# Reading a minibinder's interface with a red algal ADF-H domain

The starting design is a 64-residue minibinder that lays a three-stranded sheet against its target, an ADF-H domain-containing protein from Rhodophyta.

Target sequence: MASGIAIADKCVEAYKALSKREYGSIILKINDDMSEVGVDKCMPPSAGDLETEWKNLVSGLPENGCRYIISDFSWKETPTVTKSKIIMILWSAEYAPVRHRTVYAASKESVATKMAVQKSIQAVELEDIAYLAIKRDVTK

Starting binder: QRARILDVVPVPVRNLVFLAVEVDGRTHYAQFDLRRQADALARALRLARENRGREFEELIRELQ

Modelled complex:
Amino acid sequence: MASGIAIADKCVEAYKALSKREYGSIILKINDDMSEVGVDKCMPPSAGDLETEWKNLVSGLPENGCRYIISDFSWKETPTVTKSKIIMILWSAEYAPVRHRTVYAASKESVATKMAVQKSIQAVELEDIAYLAIKRDVTK
Amino acid sequence: QRARILDVVPVPVRNLVFLAVEVDGRTHYAQFDLRRQADALARALRLARENRGREFEELIRELQ
Repeated sequence: MASGIAIADKCVEAYKALSKREYGSIILKINDDMSEVGVDKCMPPSAGDLETEWKNLVSGLPENGCRYIISDFSWKETPTVTKSKIIMILWSAEYAPVRHRTVYAASKESVATKMAVQKSIQAVELEDIAYLAIKRDVTK
Repeated sequence: QRARILDVVPVPVRNLVFLAVEVDGRTHYAQFDLRRQADALARALRLARENRGREFEELIRELQ
């Protein structure tokens, strides 16, 4: 009786690896026939400049497509203290096919619930997920 | 209230239809399982086509 697009077991496995800090971010994608959400990419934990690495991650997002990003988003609270928070981003590019944007938007809460992520953000352009904008939102 | 259907996306492999409807500038998203909710989908589409946005919003809220 599970409603909606199926969420592949590999997504849950990738999230477990993320929660153990084996990944810094994971990117999920709904497949072509829209039967399933799967894992697109897994990114290693941050090893260098946090803002630069974030810019590199988001610069790889499709200009005309959609993705879910689940990230152990990290920032420096002080020069010596680094903190993190797991967040989910719906990347829904302005010029993505309308049918893709519709299905991703309608499925967002199911994915967030399955992955047990409480904080989610929708983005249509890179400015919506600029590093400093997210840092500001998570440190309120 | 002004209602406008933005998209109707069938996903046959899952027996789903996804719906996007704008009501007074706000986009509402819904999904319908065709095996259980065909009547609700038909009602949602009719309300949107007839420009009955308040009733559409109430229906979608009840489905959640």

The binder's D7, V9, F18, Y29 and Q31 meet a helical stretch of the target, from V98 to A106. Its V11, V13, R14, L16 and R36 reach the target's N-terminal segment and D33–S35 loop.

All structures and binding effects here are computed estimates, untested by experiment. Each candidate is built on and compared with the template, the best design so far. Mutations always refer to the binder.

## The sheet and its flanking loop

Q: Does R14L/L16A/A20P give this binder better affinity than the template has?

A: No, predicted affinity is far poorer. In the template, loop residue R14 hydrogen-bonds to the target's G4 backbone and rests against A6 and S35, while L16 covers G4. The candidate has no reliable modeled pose. Lost hydrogen bonding, reduced packing and a proline that could disrupt strand 2 are all possible causes.

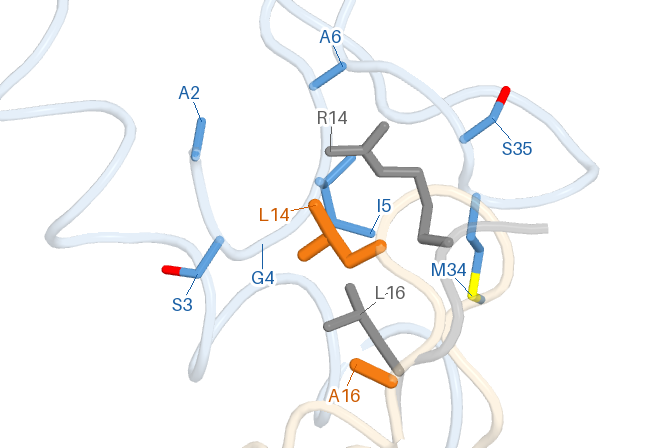
R14L and L16A are overlaid on the earlier pose near target G4, A6 and S35, with old side chains gray, new ones orange and target residues blue. Only one of the repeated predictions is pictured each time, with dashes for its possible hydrogen bonds; the text follows the consensus of the predictions, so the two can differ.

Q: Say whether D7A raises binding.

A: It doesn't; it lowers predicted binding. On strand 1, D7 packs against the target's V98 and hydrogen-bonds to T102 and the R99 backbone. Alanine cannot make those side-chain bonds, and the binder adopts a different pose, with A7 just grazing the target's M1. The aspartate seems to help position this template.

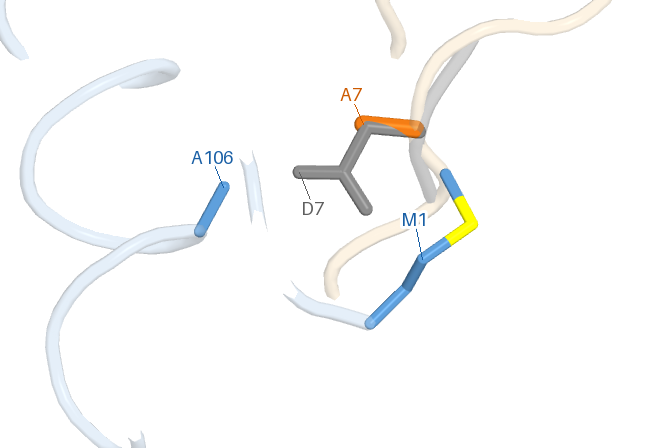
D7A is shown with target M1 and A106, the old binder overlaid on the new pose.

Q: Does Q31H improve binding to the target?

A: No, it is predicted to be roughly neutral. Q31, on strand 3, hydrogen-bonds to the target's A106 backbone. Histidine instead bonds to the target's A2 backbone and leans on G4, apparently an even trade.

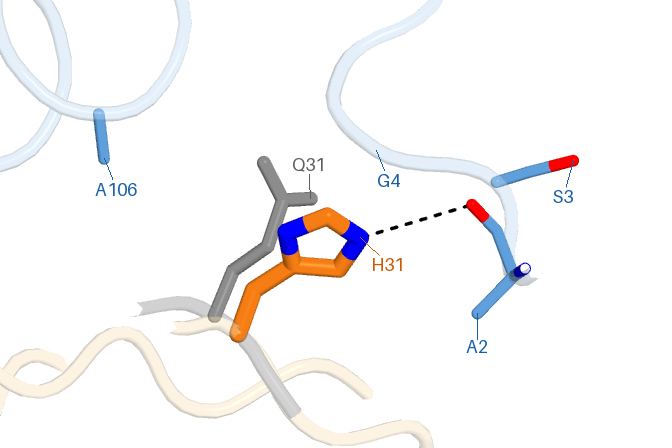
Q31H is shown with target A2, G4 and A106.

Q: Does the D7Y/V9I candidate outperform the template at binding?

A: No, it underperforms in the models. Tyrosine keeps contact with the target's V98 but loses both of D7's hydrogen bonds. Isoleucine still meets the target's R99 and T102 but no longer V103. Either loss could outweigh a new contact between binder D33 and target S3.

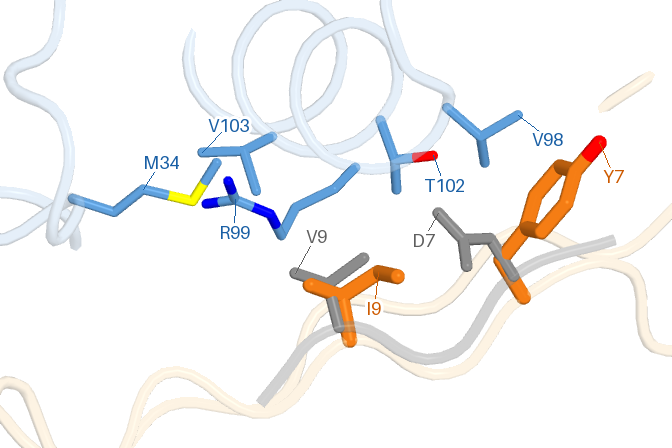
D7Y and V9I are shown with target V98, R99, T102 and V103.

Q: Does F18Y give better affinity than the template has?

A: No, predicted affinity is far poorer. F18, on strand 2, nestles among the target's I5, V103 and A106, and with tyrosine no dependable pose emerges. The only addition is a hydroxyl, so this nonpolar site probably lacks either room or a hydrogen-bond partner for it.

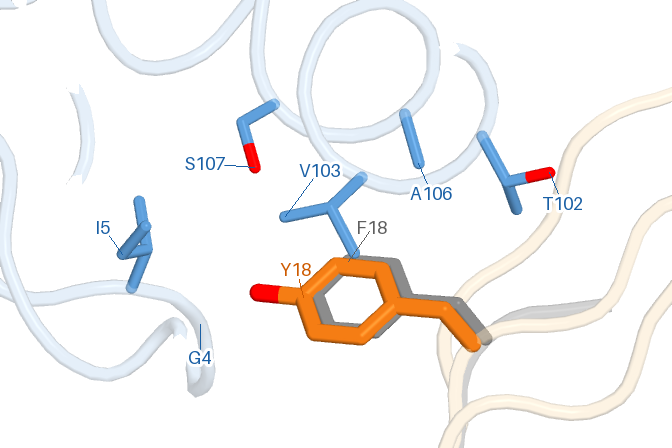
F18Y is shown with target I5, V103 and A106.

Q: Say whether L6M/R14K raises binding.

A: It doesn't; computed binding falls. L6 only brushes the target's V98, and methionine finds no lasting contact. Lysine preserves R14's charge and its contact with the target's S35, but loses A6 and the bond to G4. Positive charge alone may not be what this loop needs, though the mutations are not separated.

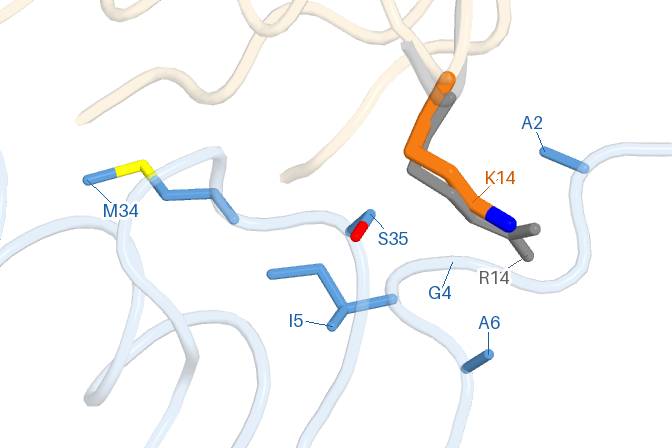
R14K is shown with target G4, A6 and S35.

Q: Does R14Q/Q31G improve binding to the target?

A: Yes, in the prediction, and this candidate becomes the template. Q14 trades arginine's bond to the target's G4 for hydrogen bonds to the backbone of A6, M34 and S35. An amide both donates and accepts such bonds, which suits exposed backbone.

G31 gives up the bond to the target's A106. Meanwhile the binder's F18 gains contact with target G4, and its R36 and Q37 hydrogen-bond to target S3. Removing a side chain may let the target's N-terminus settle closer, but neither mutation can be credited alone.

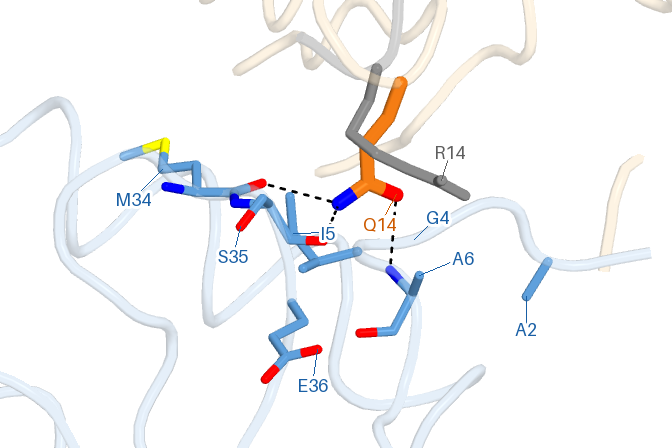
R14Q is shown with target G4, A6, M34 and S35.

Q: Does the V9N/F32N candidate outperform the template at binding?

A: No, it is predicted to underperform by a wide margin. V9 fits against the target's R99, T102 and V103, while F32, on strand 3, scarcely reaches S3. The models cannot place this candidate with confidence. A polar amide may suit V9's site poorly, and losing F32 could weaken the binder's fold.

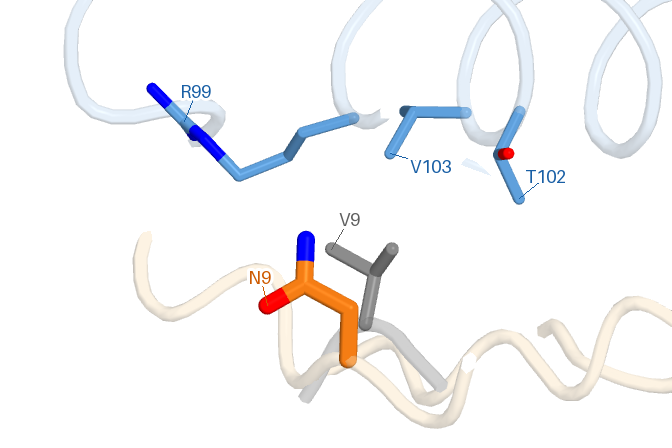
V9N is overlaid on the earlier pose beside target R99, T102 and V103.

Q: Does Q14I/Y29R/F32Y give better affinity than the template has?

A: No, modeled affinity is far poorer, and the pose becomes uncertain. Isoleucine cannot reproduce Q14's side-chain hydrogen bonds. Arginine puts a flexible, charged chain where Y29's ring lies on the target's T102, A105 and A106. F32Y adds a hydroxyl at the margin. Their separate effects are unknown.

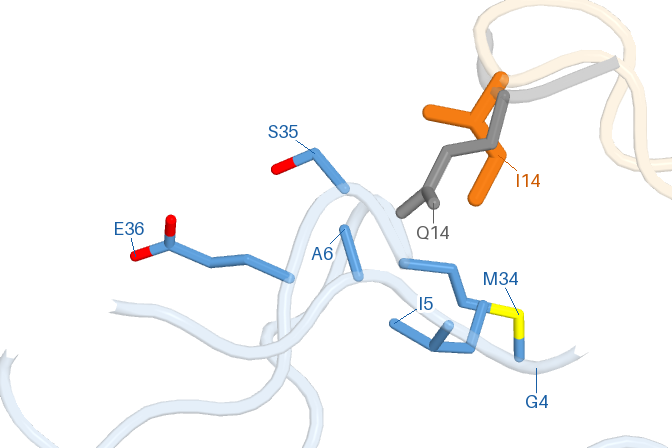
Q14I is overlaid on the earlier pose beside target A6, M34 and S35.

## Opposite the target's T102

Q: Say whether D7A raises binding on the template carrying R14Q/Q31G.

A: It does, by prediction, and the mutation is carried forward. Here D7 packs against the target's V98 and bonds to T102, but already lacks its bond to R99. Alanine touches V98 and T102 only lightly.

Why does the earlier result reverse? Perhaps the new hydrogen bonds elsewhere now hold the pose, so aspartate no longer repays the cost of stripping water from its charge. A mutation's effect can depend on its background.

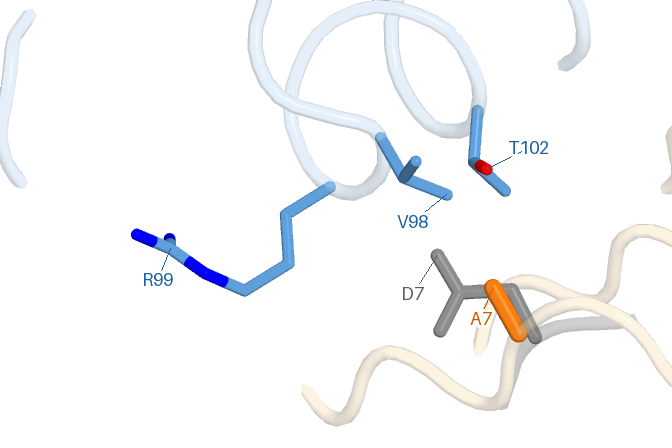
D7A is shown with target V98, R99 and T102.

Q: Does A20V improve binding to the target?

A: No, it makes predicted binding much worse. In this template A20, on strand 2, sits against the target's T102. Valine does too, but the binder's V9 loses contact with target V103. The branched side chain may prop the sheet away from the helix.

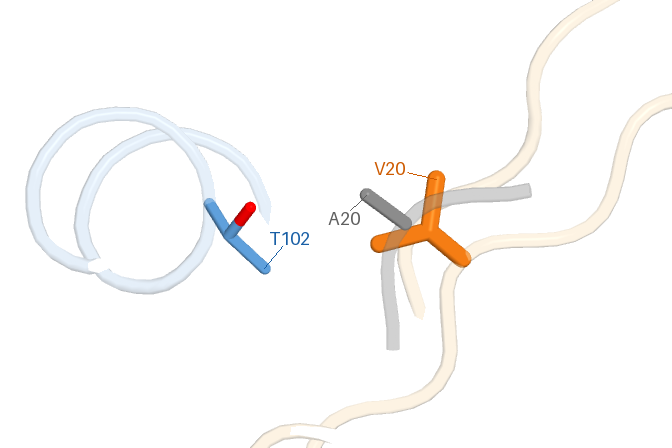
A20V is shown with target T102.

## The rim and outer surface

Q: Does the V13T/A40D/L63M candidate outperform the template at binding?

A: Yes, it outperforms in the models and becomes the template. L63, on helix 2, only skims the target's M1 and A2, whereas M63 forms a backbone-to-backbone hydrogen bond with M1. T13 loses valine's packing on target S35 and just reaches D33. Position 40, on helix 1, has no steady contact before or after.

The binder's Q14 also loses its contacts with target I5 and A6, including the A6 hydrogen bond. The new bond to M1 may help, but these mixed changes don't clearly explain the gain.

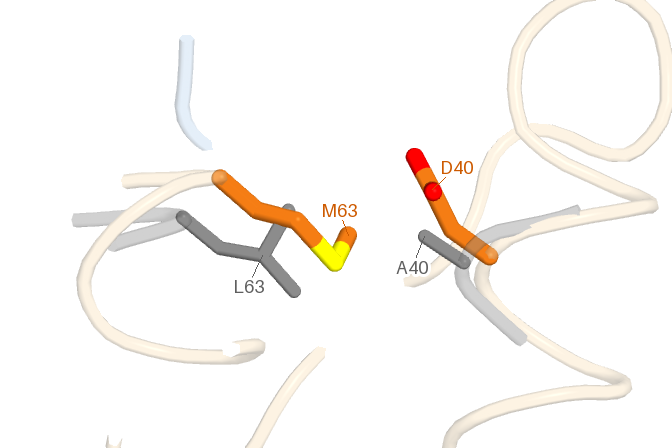
L63M and A40D are shown, with no target residue near enough to draw.

Q: Does A30V give better affinity than the template has?

A: No, predicted affinity is about equal. A30, on strand 3, grazes the target's A106, and valine adds only a faint touch on A2. The extra bulk apparently finds little to fill.

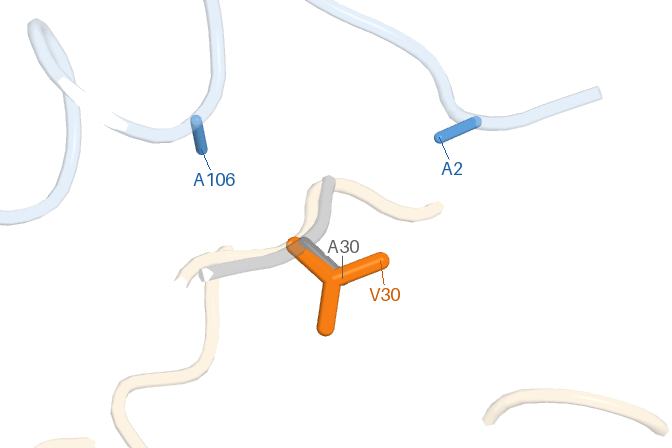
A30V is shown with target A2 and A106.

Q: Say whether N51G raises binding.

A: It doesn't; computed binding is flat. Neither residue at this loop position holds a contact with the target, which may be why the change matters so little.

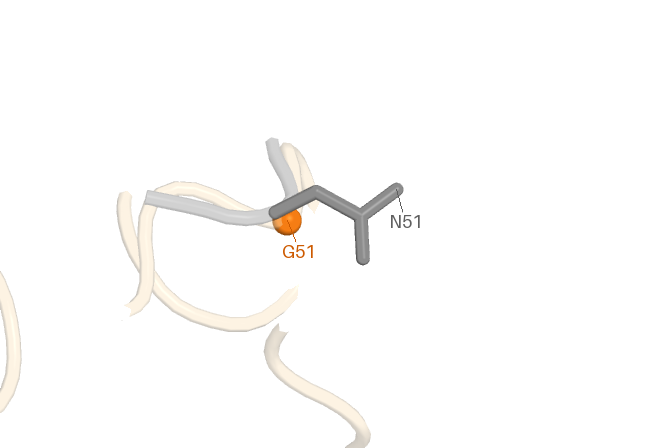
N51G is shown, with no target residue close enough to include.

Q: Does L47Y/E62S improve binding to the target?

A: No, it is roughly neutral in the prediction. These positions, on helices 1 and 2, make no sustained target contact either before or after.

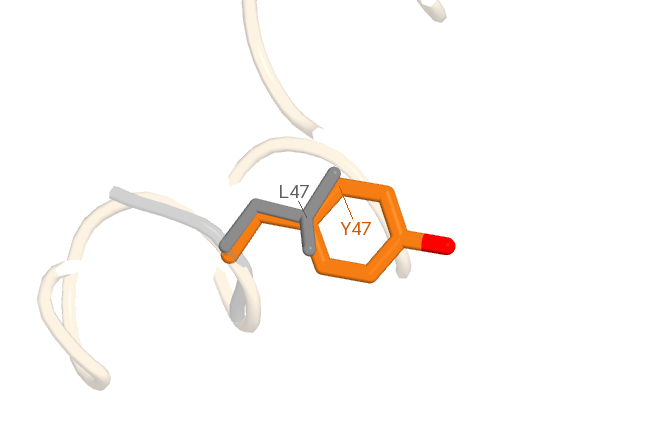
L47Y is shown, with no target residue within drawing range.

Q: Does E62S alone outperform the template at binding?

A: No, they are expected to perform alike. Neither glutamate nor serine engages the target. Together with the previous candidate, this suggests L47Y also has little effect.

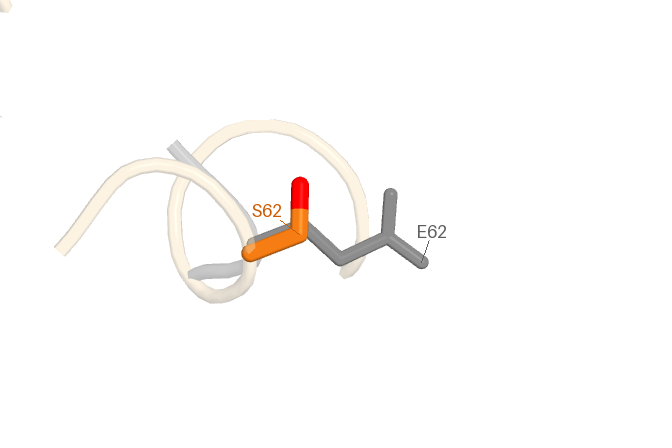
E62S is shown, with no target residue near enough to draw.

Q: Does R2N give better affinity than the template has?

A: No, modeled affinity is about equal. Neither side chain at the binder's N-terminal loop keeps in touch with the target, so this charge seems dispensable.

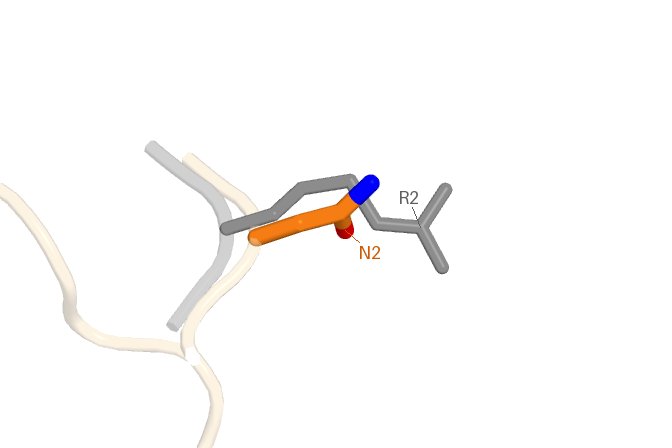
R2N is shown, with no target residue close enough to include.

## The whole interface

The best design carries D7A/V13T/R14Q/Q31G/A40D/L63M. Its interface is modeled with confidence, and it is predicted to bind far better than the starting design.

Its sequence: QRARILAVVPVPTQNLVFLAVEVDGRTHYAGFDLRRQADDLARALRLARENRGREFEELIREMQ

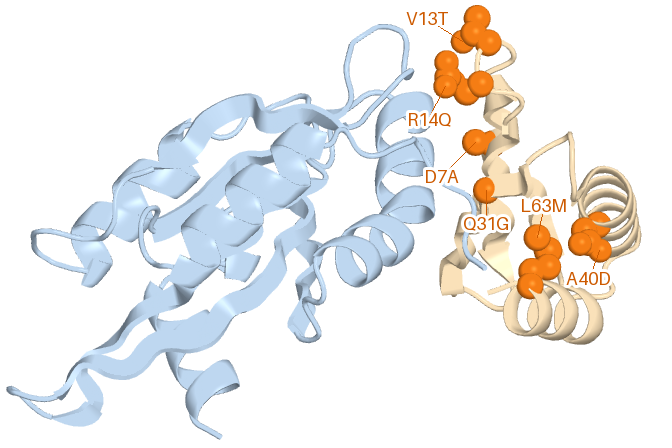
The final complex shows the target in pale blue, the binder in pale orange and side chains that differ from the start as orange spheres.

The predictions favor a snug, largely nonpolar sheet against the target's helix. That means a compact valine at binder position 9 against R99, T102 and V103, an unmodified phenylalanine at 18 against G4, I5, V103 and A106, and a small alanine at 20 against T102. The binder's Y29 covers target T102, A105 and A106, while V11 and L16 add packing on target M34 and I5.

At the edges, the predictions favor glutamine at 14, beside target S35, paired with glycine at 31. Hydrogen bonds hold the target's N-terminus, from binder R36 and Q37 to S3 and from the M63 backbone to M1. Alanine is preferred at 7 only on the R14Q/Q31G background.

The clearest things to avoid are a hydroxyl at binder position 18 and extra bulk at 20. Replacing V9 or Y29 also looks risky, though those changes come only in combinations. Mutations away from the target, at 2, 47, 51 and 62, offer no predicted gain.